# An antibody Fv against a cyanobacterial HEPN domain

Target, a HEPN domain-containing protein from Cyanophyceae: MDKAKRTLVQFWLKKSQRDLTAAQKLAQELPDIAIYHCQQAAEKALKGFLVLHDTNPGDTHNINTLVRLASTFKPELAAVLKEAGYLSQYNQTYRYPMESTEDFNPTPGELKKADKLASDVYKNVIDSLPADITGN

Starting Fv: VH: QVQLVESGGGVVQPGRSLRLSCAASGFTFSDYEMHWVRQAPGKGLEWVALIRFDGGNKYYSDSVKGRFTISRDNSKNTLYLQLKSLRPDDTAVYYCVGRNFSFDDKGLYHWGQGTLVTVSS VL: DIQMTQSPSSLSASIGDRVTITCRASRHIDNDLNWYQHKPGRAPKLLIYEASRLAAGVPSRFSGSGSGTDFTFTISSLQPEDFATYYCQQNGLKGAAFGGGTKVDIK

Here is the predicted structure of the unmutated complex.
């Protein structure tokens, strides 16, 4: 694996971890933004994994699509991340006014579930990468 | 097995109120976002309202906003729709719909068989 | 509310025909688009989710494509059980919307 690809994979993982941190810091004050970052963290972690495997998923924000692609390289991911698609719904909470001007405020329970799923995606991607990428 | 059973429909005069109920079984109700969808005679499907998993967020179509109230009781596995200030154009079959976010069936919906509301003078 | 413009409103077709239905969203919805089959006296049945993914147990003659605002639903070879009304449906956190429906009748 060339040095440029390793650096790019590491950059995706760094951005994923920063999204997890943002979600945690914003959880009380800006839960709609916090939950969006949960989706972004999962998306970026999975895209980093796919870069390692020379796979371009395009501009999709669908977590199930990304998990399915990743599982072609590591089949275990399909089972352990079977609920991660739950996160896909939160891609839209921040980007655009959707179908109404009403605010969406995730409840503490919705945010807790999203945080756990996003953290599980990040962890399982890290555990599925070579040690020379993760520094382990 | 998943079941959604609506009740509370009937014939009412304009301006009156009704309360619809939907009894759910065969799944973890609190994991589902719940919806009401209606179909007027000879018309297509129309989304009416949704309520998020724990009842914290509720959204309504413009056609019913201010007149209808969606609610849920997760301890009783029951979804409700309170219909106030009914009009003849609210005449429809009302469906209870549950949405799950499972891995293989994102956007999968479970539908009841519907309950008829007729608003006529 | 988001508006879903579905066309045609009705069509006549013979068994074996290829049927194509389109749906346009009033704004960008990525791939958050479902297709339903609805027969009188029955609950609607989900056929396609995420614009292009087949629901469990749905025959492969059904397909969907598109993203953003423009979506297409296709029946590659119409069967007798496919005469029904078809609906596109957008999902969102703050609401949902159905297209006006397409009635597929025997020619």
């Amino acid at each position: 694996m060339d040095k440029a690809k390793r650096t790019l994979v590491q950059f995706w993982l760094k951005k994923s971890q920063r999204d997890l941190t943002a979600a945690q810091k914003l959880a009380q004050e800006l839960p709609d933004i916090a939950i969006y970052h949960c989706q972004q963290a999962a998306e970026k972690a999975l895209k980093g994994f796919l870069v390692l495997h020379d796979t371009n998923p395009g501009d999709t924000h669908n977590i199930n699509t990304l998990v399915r692609l990743a599982s072609t390289f590591k089949p275990e991911l399909a089972a352990v991340l079977k609920e991660a698609g739950y996160l896909s719904q939160y891609n839209q909470t921040y980007r655009y006014p959707m179908e109404s001007t009403e605010d969406f405020n995730p409840t503490p329970g919705e945010l807790k579930k999203a945080d756990k799923l996003a953290s599980d995606v990040y962890k399982n991607v890290i555990d599925s990468l070579p040690a020379d990428i993760t520094g382990n | 097995q998943v079941q959604l059973v609506e009740s509370g429909g009937g014939v009412v005069q304009p301006g009156r109120s009704l309360r619809l109920s939907c009894a759910a079984s065969g799944f973890t109700f609190s994991d589902y976002e719940m919806h009401w969808v209606r179909q007027a005679p000879g018309k297509g499907l129309e989304w009416v309202a949704l309520i998020r998993f724990d009842g914290g967020n509720k959204y309504y179509s413009d056609s019913v906003k201010g007149r209808f109230t969606i609610s849920r009781d997760n301890s009783k596995n029951t979804l409700y729709l309170q219909l106030k200030s009914l009009r003849p154009d609210d005449t429809a079959v009302y469906y209870c719909v549950g949405r799950n976010f499972s891995f293989d069936d994102k956007g999968l919906y479970h539908w009841g068989q519907g309950t008829l509301v007729t608003v006529s003078s | 509310d988001i508006q879903m413009t579905q066309s045609p409103s009705s069509l006549s077709a013979s068994i074996g025909d290829r049927v194509t239905i389109t749906c346009r969203a009033s704004r960008h919805i990525d791939n958050d688009l479902n297709w339903y089959q609805h027969k009188p006296g029955r609950a609607p049945k989900l056929l396609i989710y995420e614009a292009s993914r087949l629901a469990a147990g749905v025959p492969s003659r059904f397909s969907g494509s598109g993203s953003g605002t423009d979506f297409t639903f296709t029946i590659s070879s119409l069967q007798p059980e496919d005469f029904a009304t078809y609906y596109c449906q957008q999902n969102g956190l703050k609401g949902a919307a159905f297209g006006g429906g397409t009635k597929v009748d025997i020619k």

Numbering runs sequentially along each chain. Binder residues always carry VH or VL, and bare residue names belong to the target.

The site spans a helical face, including N64, R68, K82, Y86, Q89, Y90 and E110, and a neighbouring loop from E102 to T107. CDR-H3 lies against the helices, while CDR-H2 and CDR-L3 reach both the helices and the loop.

Every structure and every effect on binding here comes from computation, not experiment. Each candidate is built on and compared with the template, the best design up to that point.

## The heavy-chain loops and CDR-L3

Applied to the starting Fv, VH E33Q + VL K94Y is predicted to benefit binding. VH E33 has no steady partner, and the glutamine only grazes Q89. VL K94 hydrogen-bonds to the E102 backbone and rests on F104. The tyrosine gives up that bond but lies across R95, S100, E102 and F104, a broad surface that may suit a flat ring. VH F101 and VL D30 also gain hydrogen bonds, to N64 and H61 respectively. Credit cannot be divided, and both swaps enter the template.

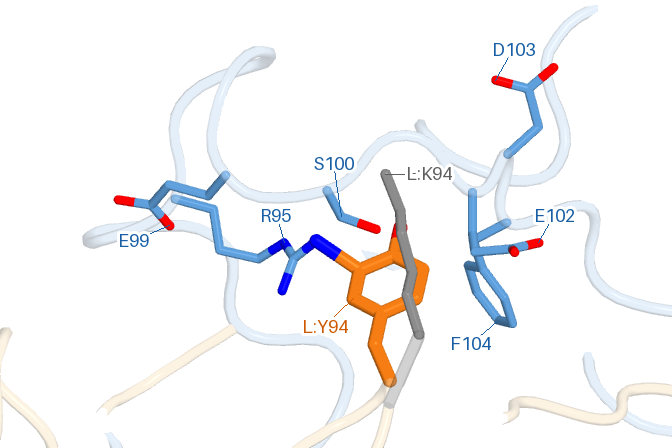
VL K94Y beside R95, S100, E102 and F104, with the old side chain in gray, the new one in orange and target residues in blue. Only one of the repeated predictions is pictured each time, with dashes for its possible hydrogen bonds; the text goes by what most predictions agree on, which may be fewer bonds.

If VH G56V + VH F103L were made, binding would probably improve. Valine gives CDR-H2 a side chain to lay against T107, which glycine hardly reaches. The leucine sits among N64, V67, R68, A78 and K82 as the phenylalanine does, keeps the main-chain hydrogen bond with K82 and adds a backbone bond to R68. A smaller side chain may let the loop settle better, though either swap could be responsible. Both are carried forward.

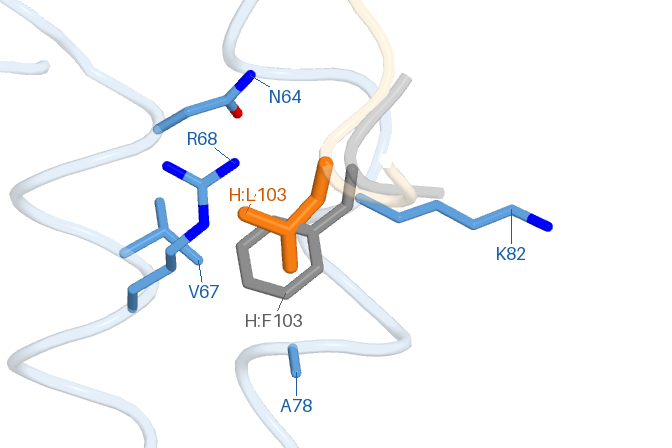
VH F103L among N64, V67, R68, A78 and K82.

The binder is altered by VH R52G, and its predicted grip loosens sharply. The CDR-H2 arginine hydrogen-bonds to Q89 and Y90 and forms a salt bridge with E110. Glycine does none of this, and a new bond from VH N57 to E110 does not make up for it. A long, positive hydrogen-bond donor appears to be what this polar patch needs. The template keeps its arginine.

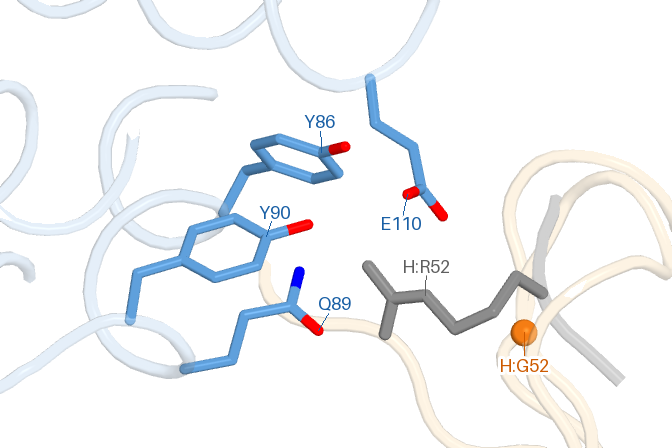
VH R52G near Q89, Y90 and E110.

Flag on VH L103W: possible large affinity loss. Tryptophan touches the same residues as leucine, but the backbone bonds to R68 and K82 disappear, as does the bond from VH S102 to E83. The bulky ring probably props CDR-H3 away from the helices. Leucine stays.

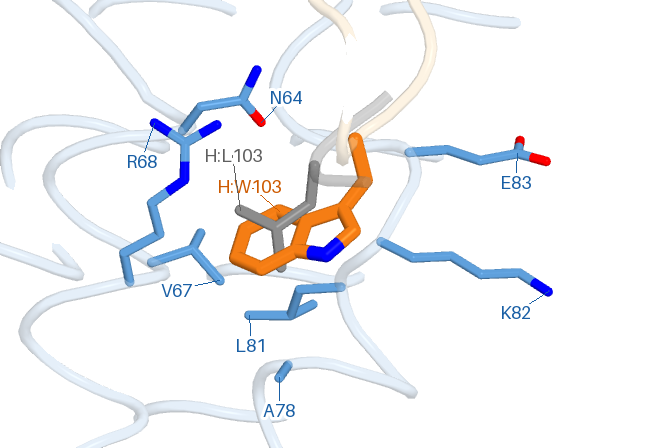
VH L103W among N64, V67, R68, A78, K82 and E83.

The model says VH F101R greatly weakens the interface. The phenylalanine lies against Y86 and Q89 while its backbone bonds to N64. Arginine retains only Y86 of these and reaches K113, where positive meets positive. Its neighbours VH S102 and VH L103 lose contacts too, suggesting that the ring helps seat the whole loop. The swap is dropped.

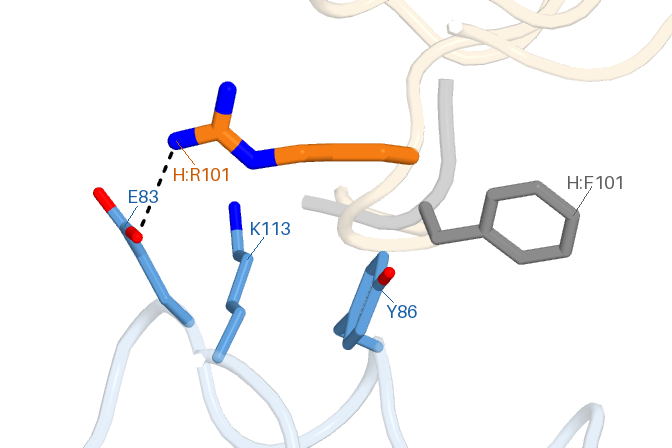
VH F101R with E83, Y86 and K113, the old binder laid onto the new pose.

VH Y59D + VL L93H is predicted to be highly detrimental to binding. VH Y59 rests on E102, whereas the aspartate scarcely touches it and offers an acid to an acidic loop. The histidine in CDR-L3 leaves F104 for the target's Y94, and VL Y94 loses F104 as well. New contacts elsewhere, including VH R52 on F104, do not compensate. Losing light-chain cover over this exposed ring may contribute, and neither swap is kept.

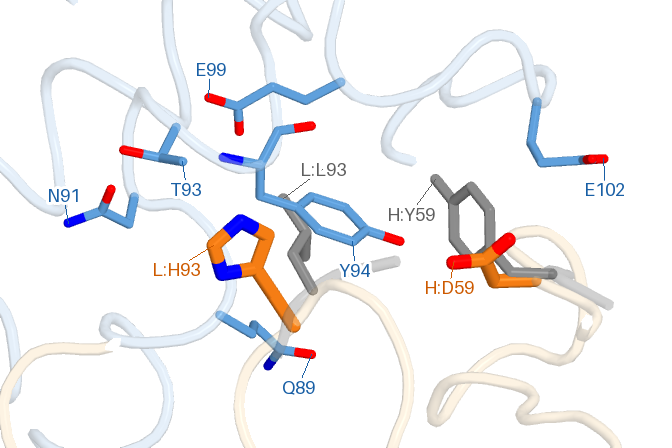
VL L93H and VH Y59D with Q89, the target's Y94 and E102, the old binder laid onto the new pose.

With VH S102N, binding would probably be badly compromised. The serine hydrogen-bonds to E83, while the asparagine instead makes a backbone bond to N64, and the pose shifts. VH F101 and VL-facing VH L103 lose their hold on N64, despite a new salt bridge from VH D104 to R68. This position in CDR-H3 seems to have little room for a larger polar group, so serine remains.

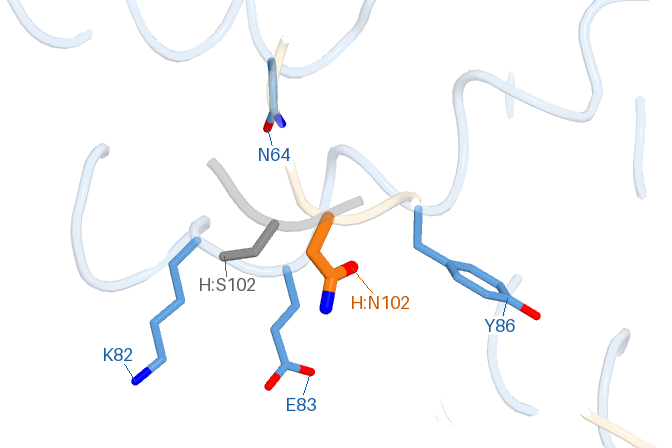
VH S102N near N64, K82, E83 and Y86.

Altering the binder by VH N57R + VH F101N loosens its modelled grip severely. In the template, VH N57 touches F104 and bonds to the N105 backbone, and VH F101 covers Y86 and Q89. The candidate cannot be placed reliably, so there are no new contacts to interpret. The result agrees with the earlier cost of replacing VH F101 but does not isolate it. The pair is discarded.

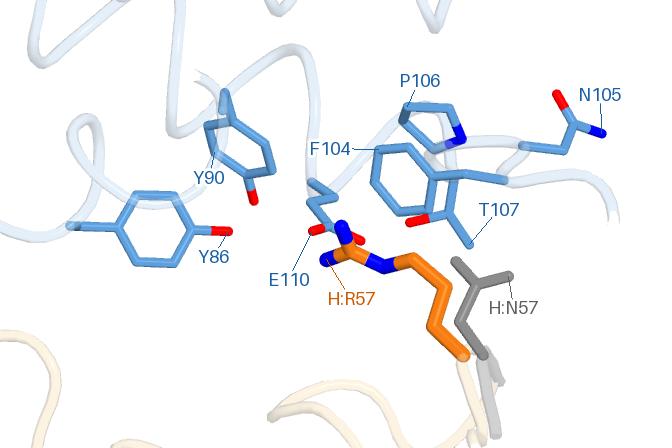
VH N57R near F104, N105, T107 and E110, the variant laid onto the earlier design's pose.

## The light-chain rim and the loop around F104

Flag on VL N31V + VL R53G: possible affinity loss. VL N31 in CDR-L1 brushes N62 and T65, and VL R53 in CDR-L2 lies against R68 despite their shared charge. Neither replacement holds a steady contact. Removing the repulsion brings no net gain here, perhaps because packing goes with it. The template stands.

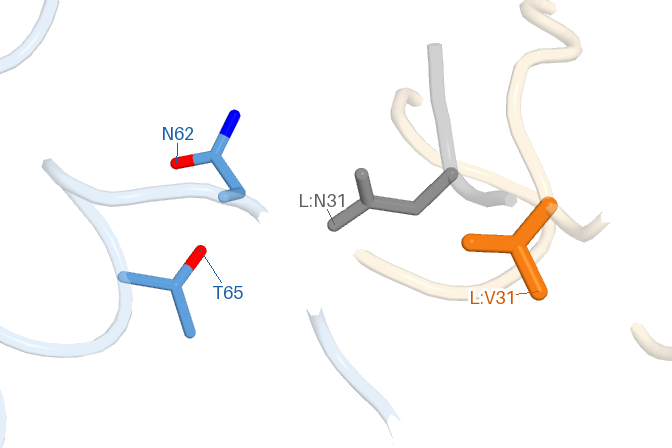
VL N31V beside N62 and T65.

The model says VL H28L + VL Y94S leaves the interface about as strong as before. Serine gives up the tyrosine's packing on S100 and F104 and only skims M98 and S100. Meanwhile the leucine finds Y96, where the histidine has no steady partner. A gain may offset a loss, or the tyrosine may matter little. Neither swap is adopted.

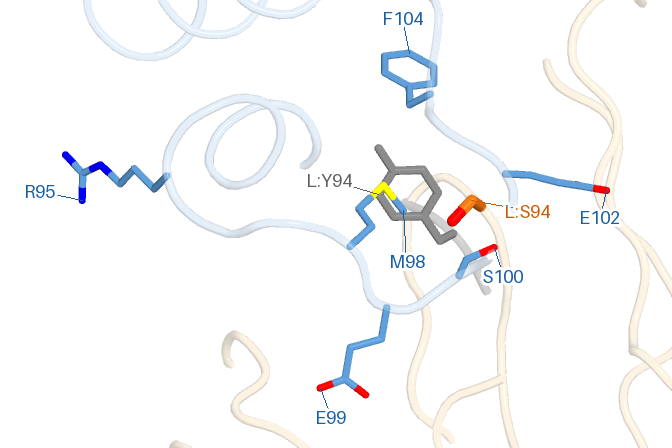
VL Y94S near M98, S100, E102 and F104.

Applied to the template, VH Y59F + VL Y49Q is predicted to harm binding. Phenylalanine keeps E102 and adds F104, while the framework glutamine loses the tyrosine's faint touch on R68. These contacts do not explain the decline, and both tyrosines stay.

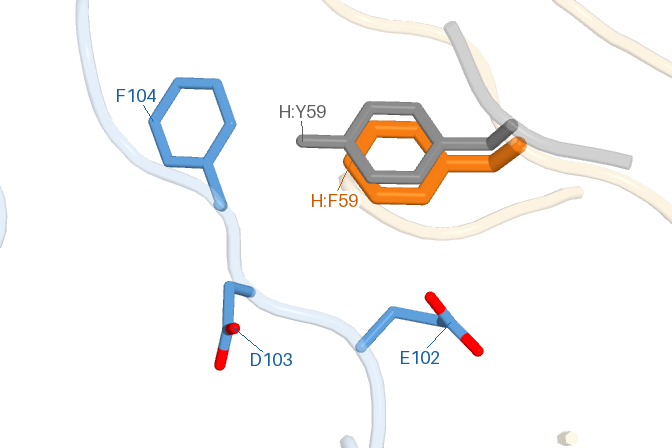
VH Y59F beside E102, D103 and F104.

## CDR-H3 and CDR-H2 with their light-chain neighbours

If VH L103F + VL Y94K were made, restoring the starting residues at both positions, binding would probably suffer greatly. The lysine regains its bond to the E102 backbone and runs along the loop from S100 to F104. The phenylalanine keeps its main-chain bond with K82 but loses the packing on V67, A78 and K82 and the bond to R68. The contacts point toward the poorer CDR-H3 fit, although the swaps are not separated. The template is unchanged.

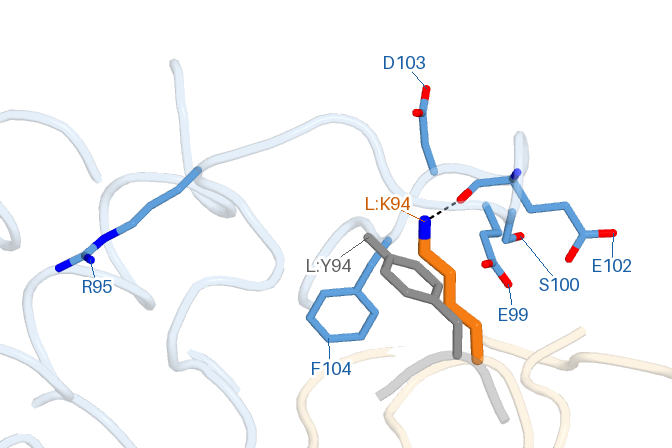
VL Y94K along S100, E102, D103 and F104.

The binder is altered by VH K58R + VH L103Y, and its predicted grip is far looser. No dependable pose emerges. VH K58 has no steady target contact, whereas VH L103 fills the pocket between V67, R68, A78 and K82. Suspicion therefore falls on the tyrosine, in keeping with the other aromatics tried there. Neither swap is retained.

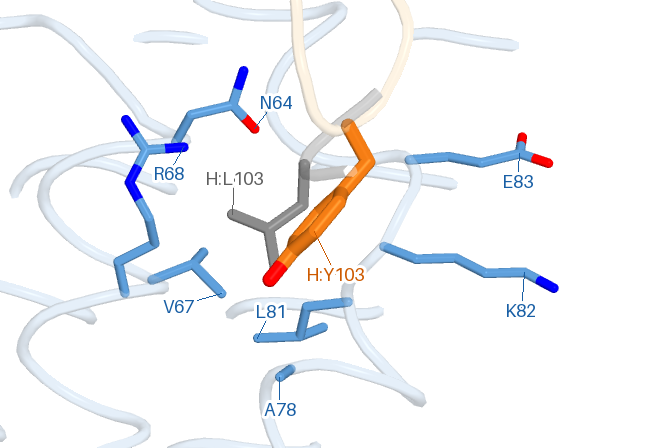
VH L103Y with V67, R68, A78 and K82.

Flag on VH F53E: possible affinity gain. The CDR-H2 phenylalanine rests on Y86. Glutamate abandons that contact and sits near E110, another acid, which would normally be unfavourable. VH R52 does gain packing on F104, so the loop may settle differently, but the contacts do not really account for the gain. The swap joins the template.

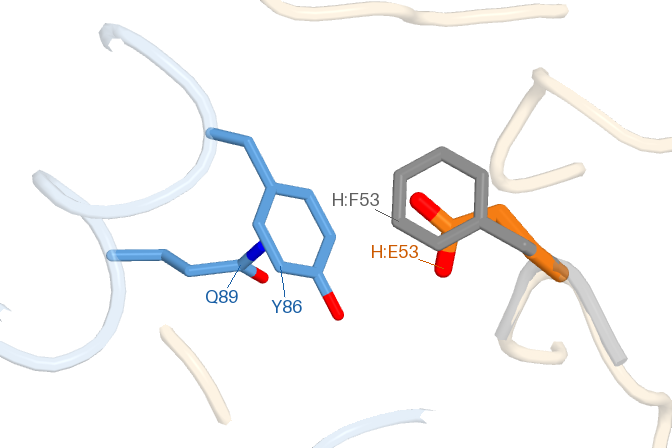
VH F53E near Y86 and Q89.

The model says VL R53M leaves the strength of the interface essentially intact. Methionine lies against R68 as the arginine does, without the like charge, while VH L103 loses its backbone bond to R68. Taken with the earlier glycine candidate, this suggests that reach may matter more than charge here. The template keeps arginine.

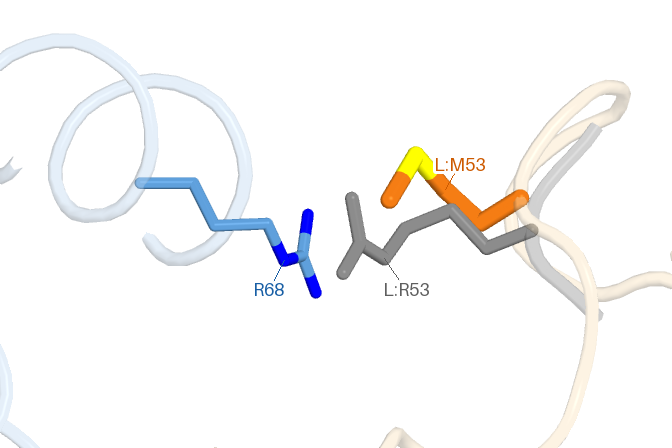
VL R53M against R68.

VH R52G + VL Y94K is predicted to be very detrimental to binding. Glycine again forfeits Q89, Y90 and E110, now along with F104, and VH D54 loses its bond to T107. The lysine touches Y90 instead of the tyrosine's R95, D103 and F104. Since VH R52G is costly alone, it could account for much of this loss. Both swaps are dropped.

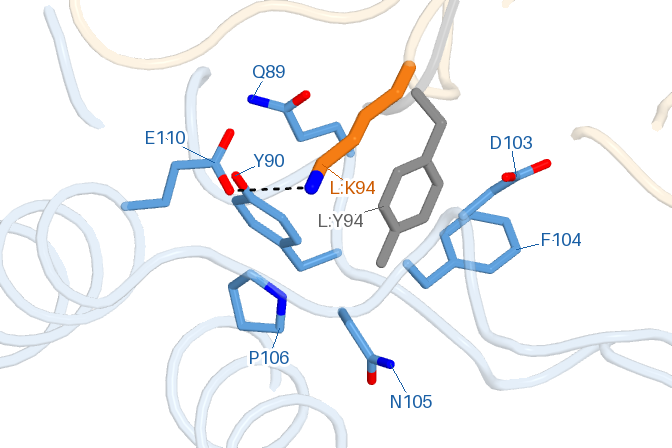
VL Y94K with Y90, D103 and F104, the old binder laid onto the new pose.

With VH N57R + VL L93I, binding would probably be heavily compromised. The arginine keeps the asparagine's bond to the N105 backbone, adds one to the F104 backbone and forms a salt bridge with E110. However, the isoleucine trades the leucine's Y90 and F104 for Q89, and VH R52 also comes off F104. Added polar contacts may not repay the lost packing on these rings, though neither swap is tested alone. The template stands.

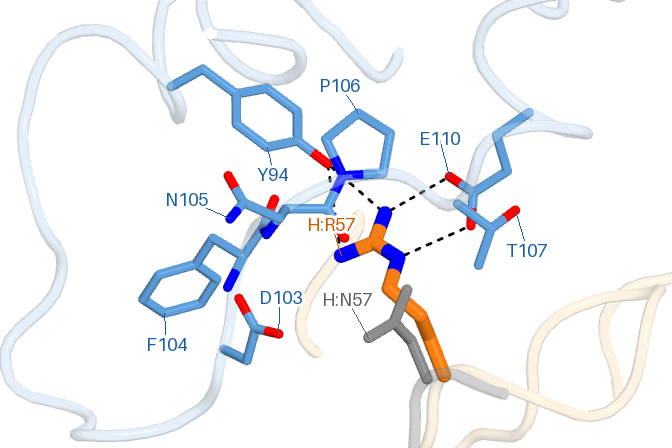
VH N57R near F104, N105, T107 and E110.

## What the target wants

The best design carries VH E33Q + VH F53E + VH G56V + VH F103L + VL K94Y. Its modelled pose is confident, and it is predicted to bind far better than the starting Fv.

Final Fv: VH: QVQLVESGGGVVQPGRSLRLSCAASGFTFSDYQMHWVRQAPGKGLEWVALIREDGVNKYYSDSVKGRFTISRDNSKNTLYLQLKSLRPDDTAVYYCVGRNFSLDDKGLYHWGQGTLVTVSS VL: DIQMTQSPSSLSASIGDRVTITCRASRHIDNDLNWYQHKPGRAPKLLIYEASRLAAGVPSRFSGSGSGTDFTFTISSLQPEDFATYYCQQNGLYGAAFGGGTKVDIK

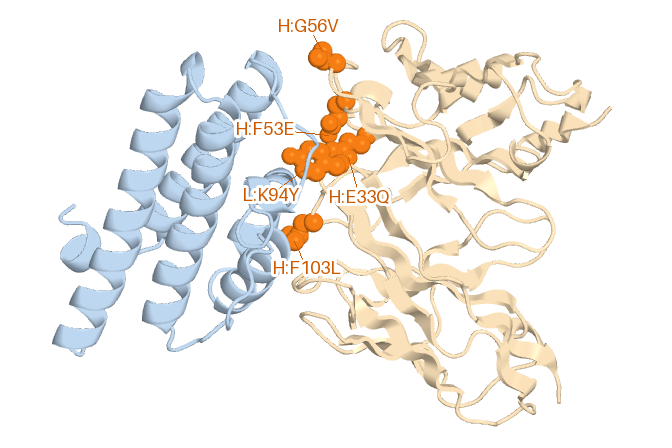
The final complex, with the target in pale blue, the binder in pale orange and side chains that differ from the start as orange spheres.

The predictions favor arginine at VH 52, linking Q89, Y90 and E110, and a closely fitted CDR-H3. That means phenylalanine at VH 101 over Y86 and Q89, a small serine at VH 102, and a medium aliphatic leucine at VH 103, whose backbone bonds to R68 and K82. Single swaps support each of these choices, although the serine's bond to E83 is not among the final contacts.

On weaker evidence from paired swaps, they favor leucine at VL 93 against Y90 and F104, asparagine at VH 57, tyrosine at VH 59, valine at VH 56 on T107, and glutamine at VH 33, which ends up hydrogen-bonded to Q89. Tyrosine suits VL 94, though serine is tolerated alongside VL H28L. VH 53 does better with glutamate than phenylalanine for unclear reasons, and VL 53 accepts arginine or methionine.

The predictions argue against removing the VH 52 side chain, putting a positive charge at VH 101, enlarging VH 102, placing aromatics at VH 103, or giving up the CDR-L3 leucine's packing on F104.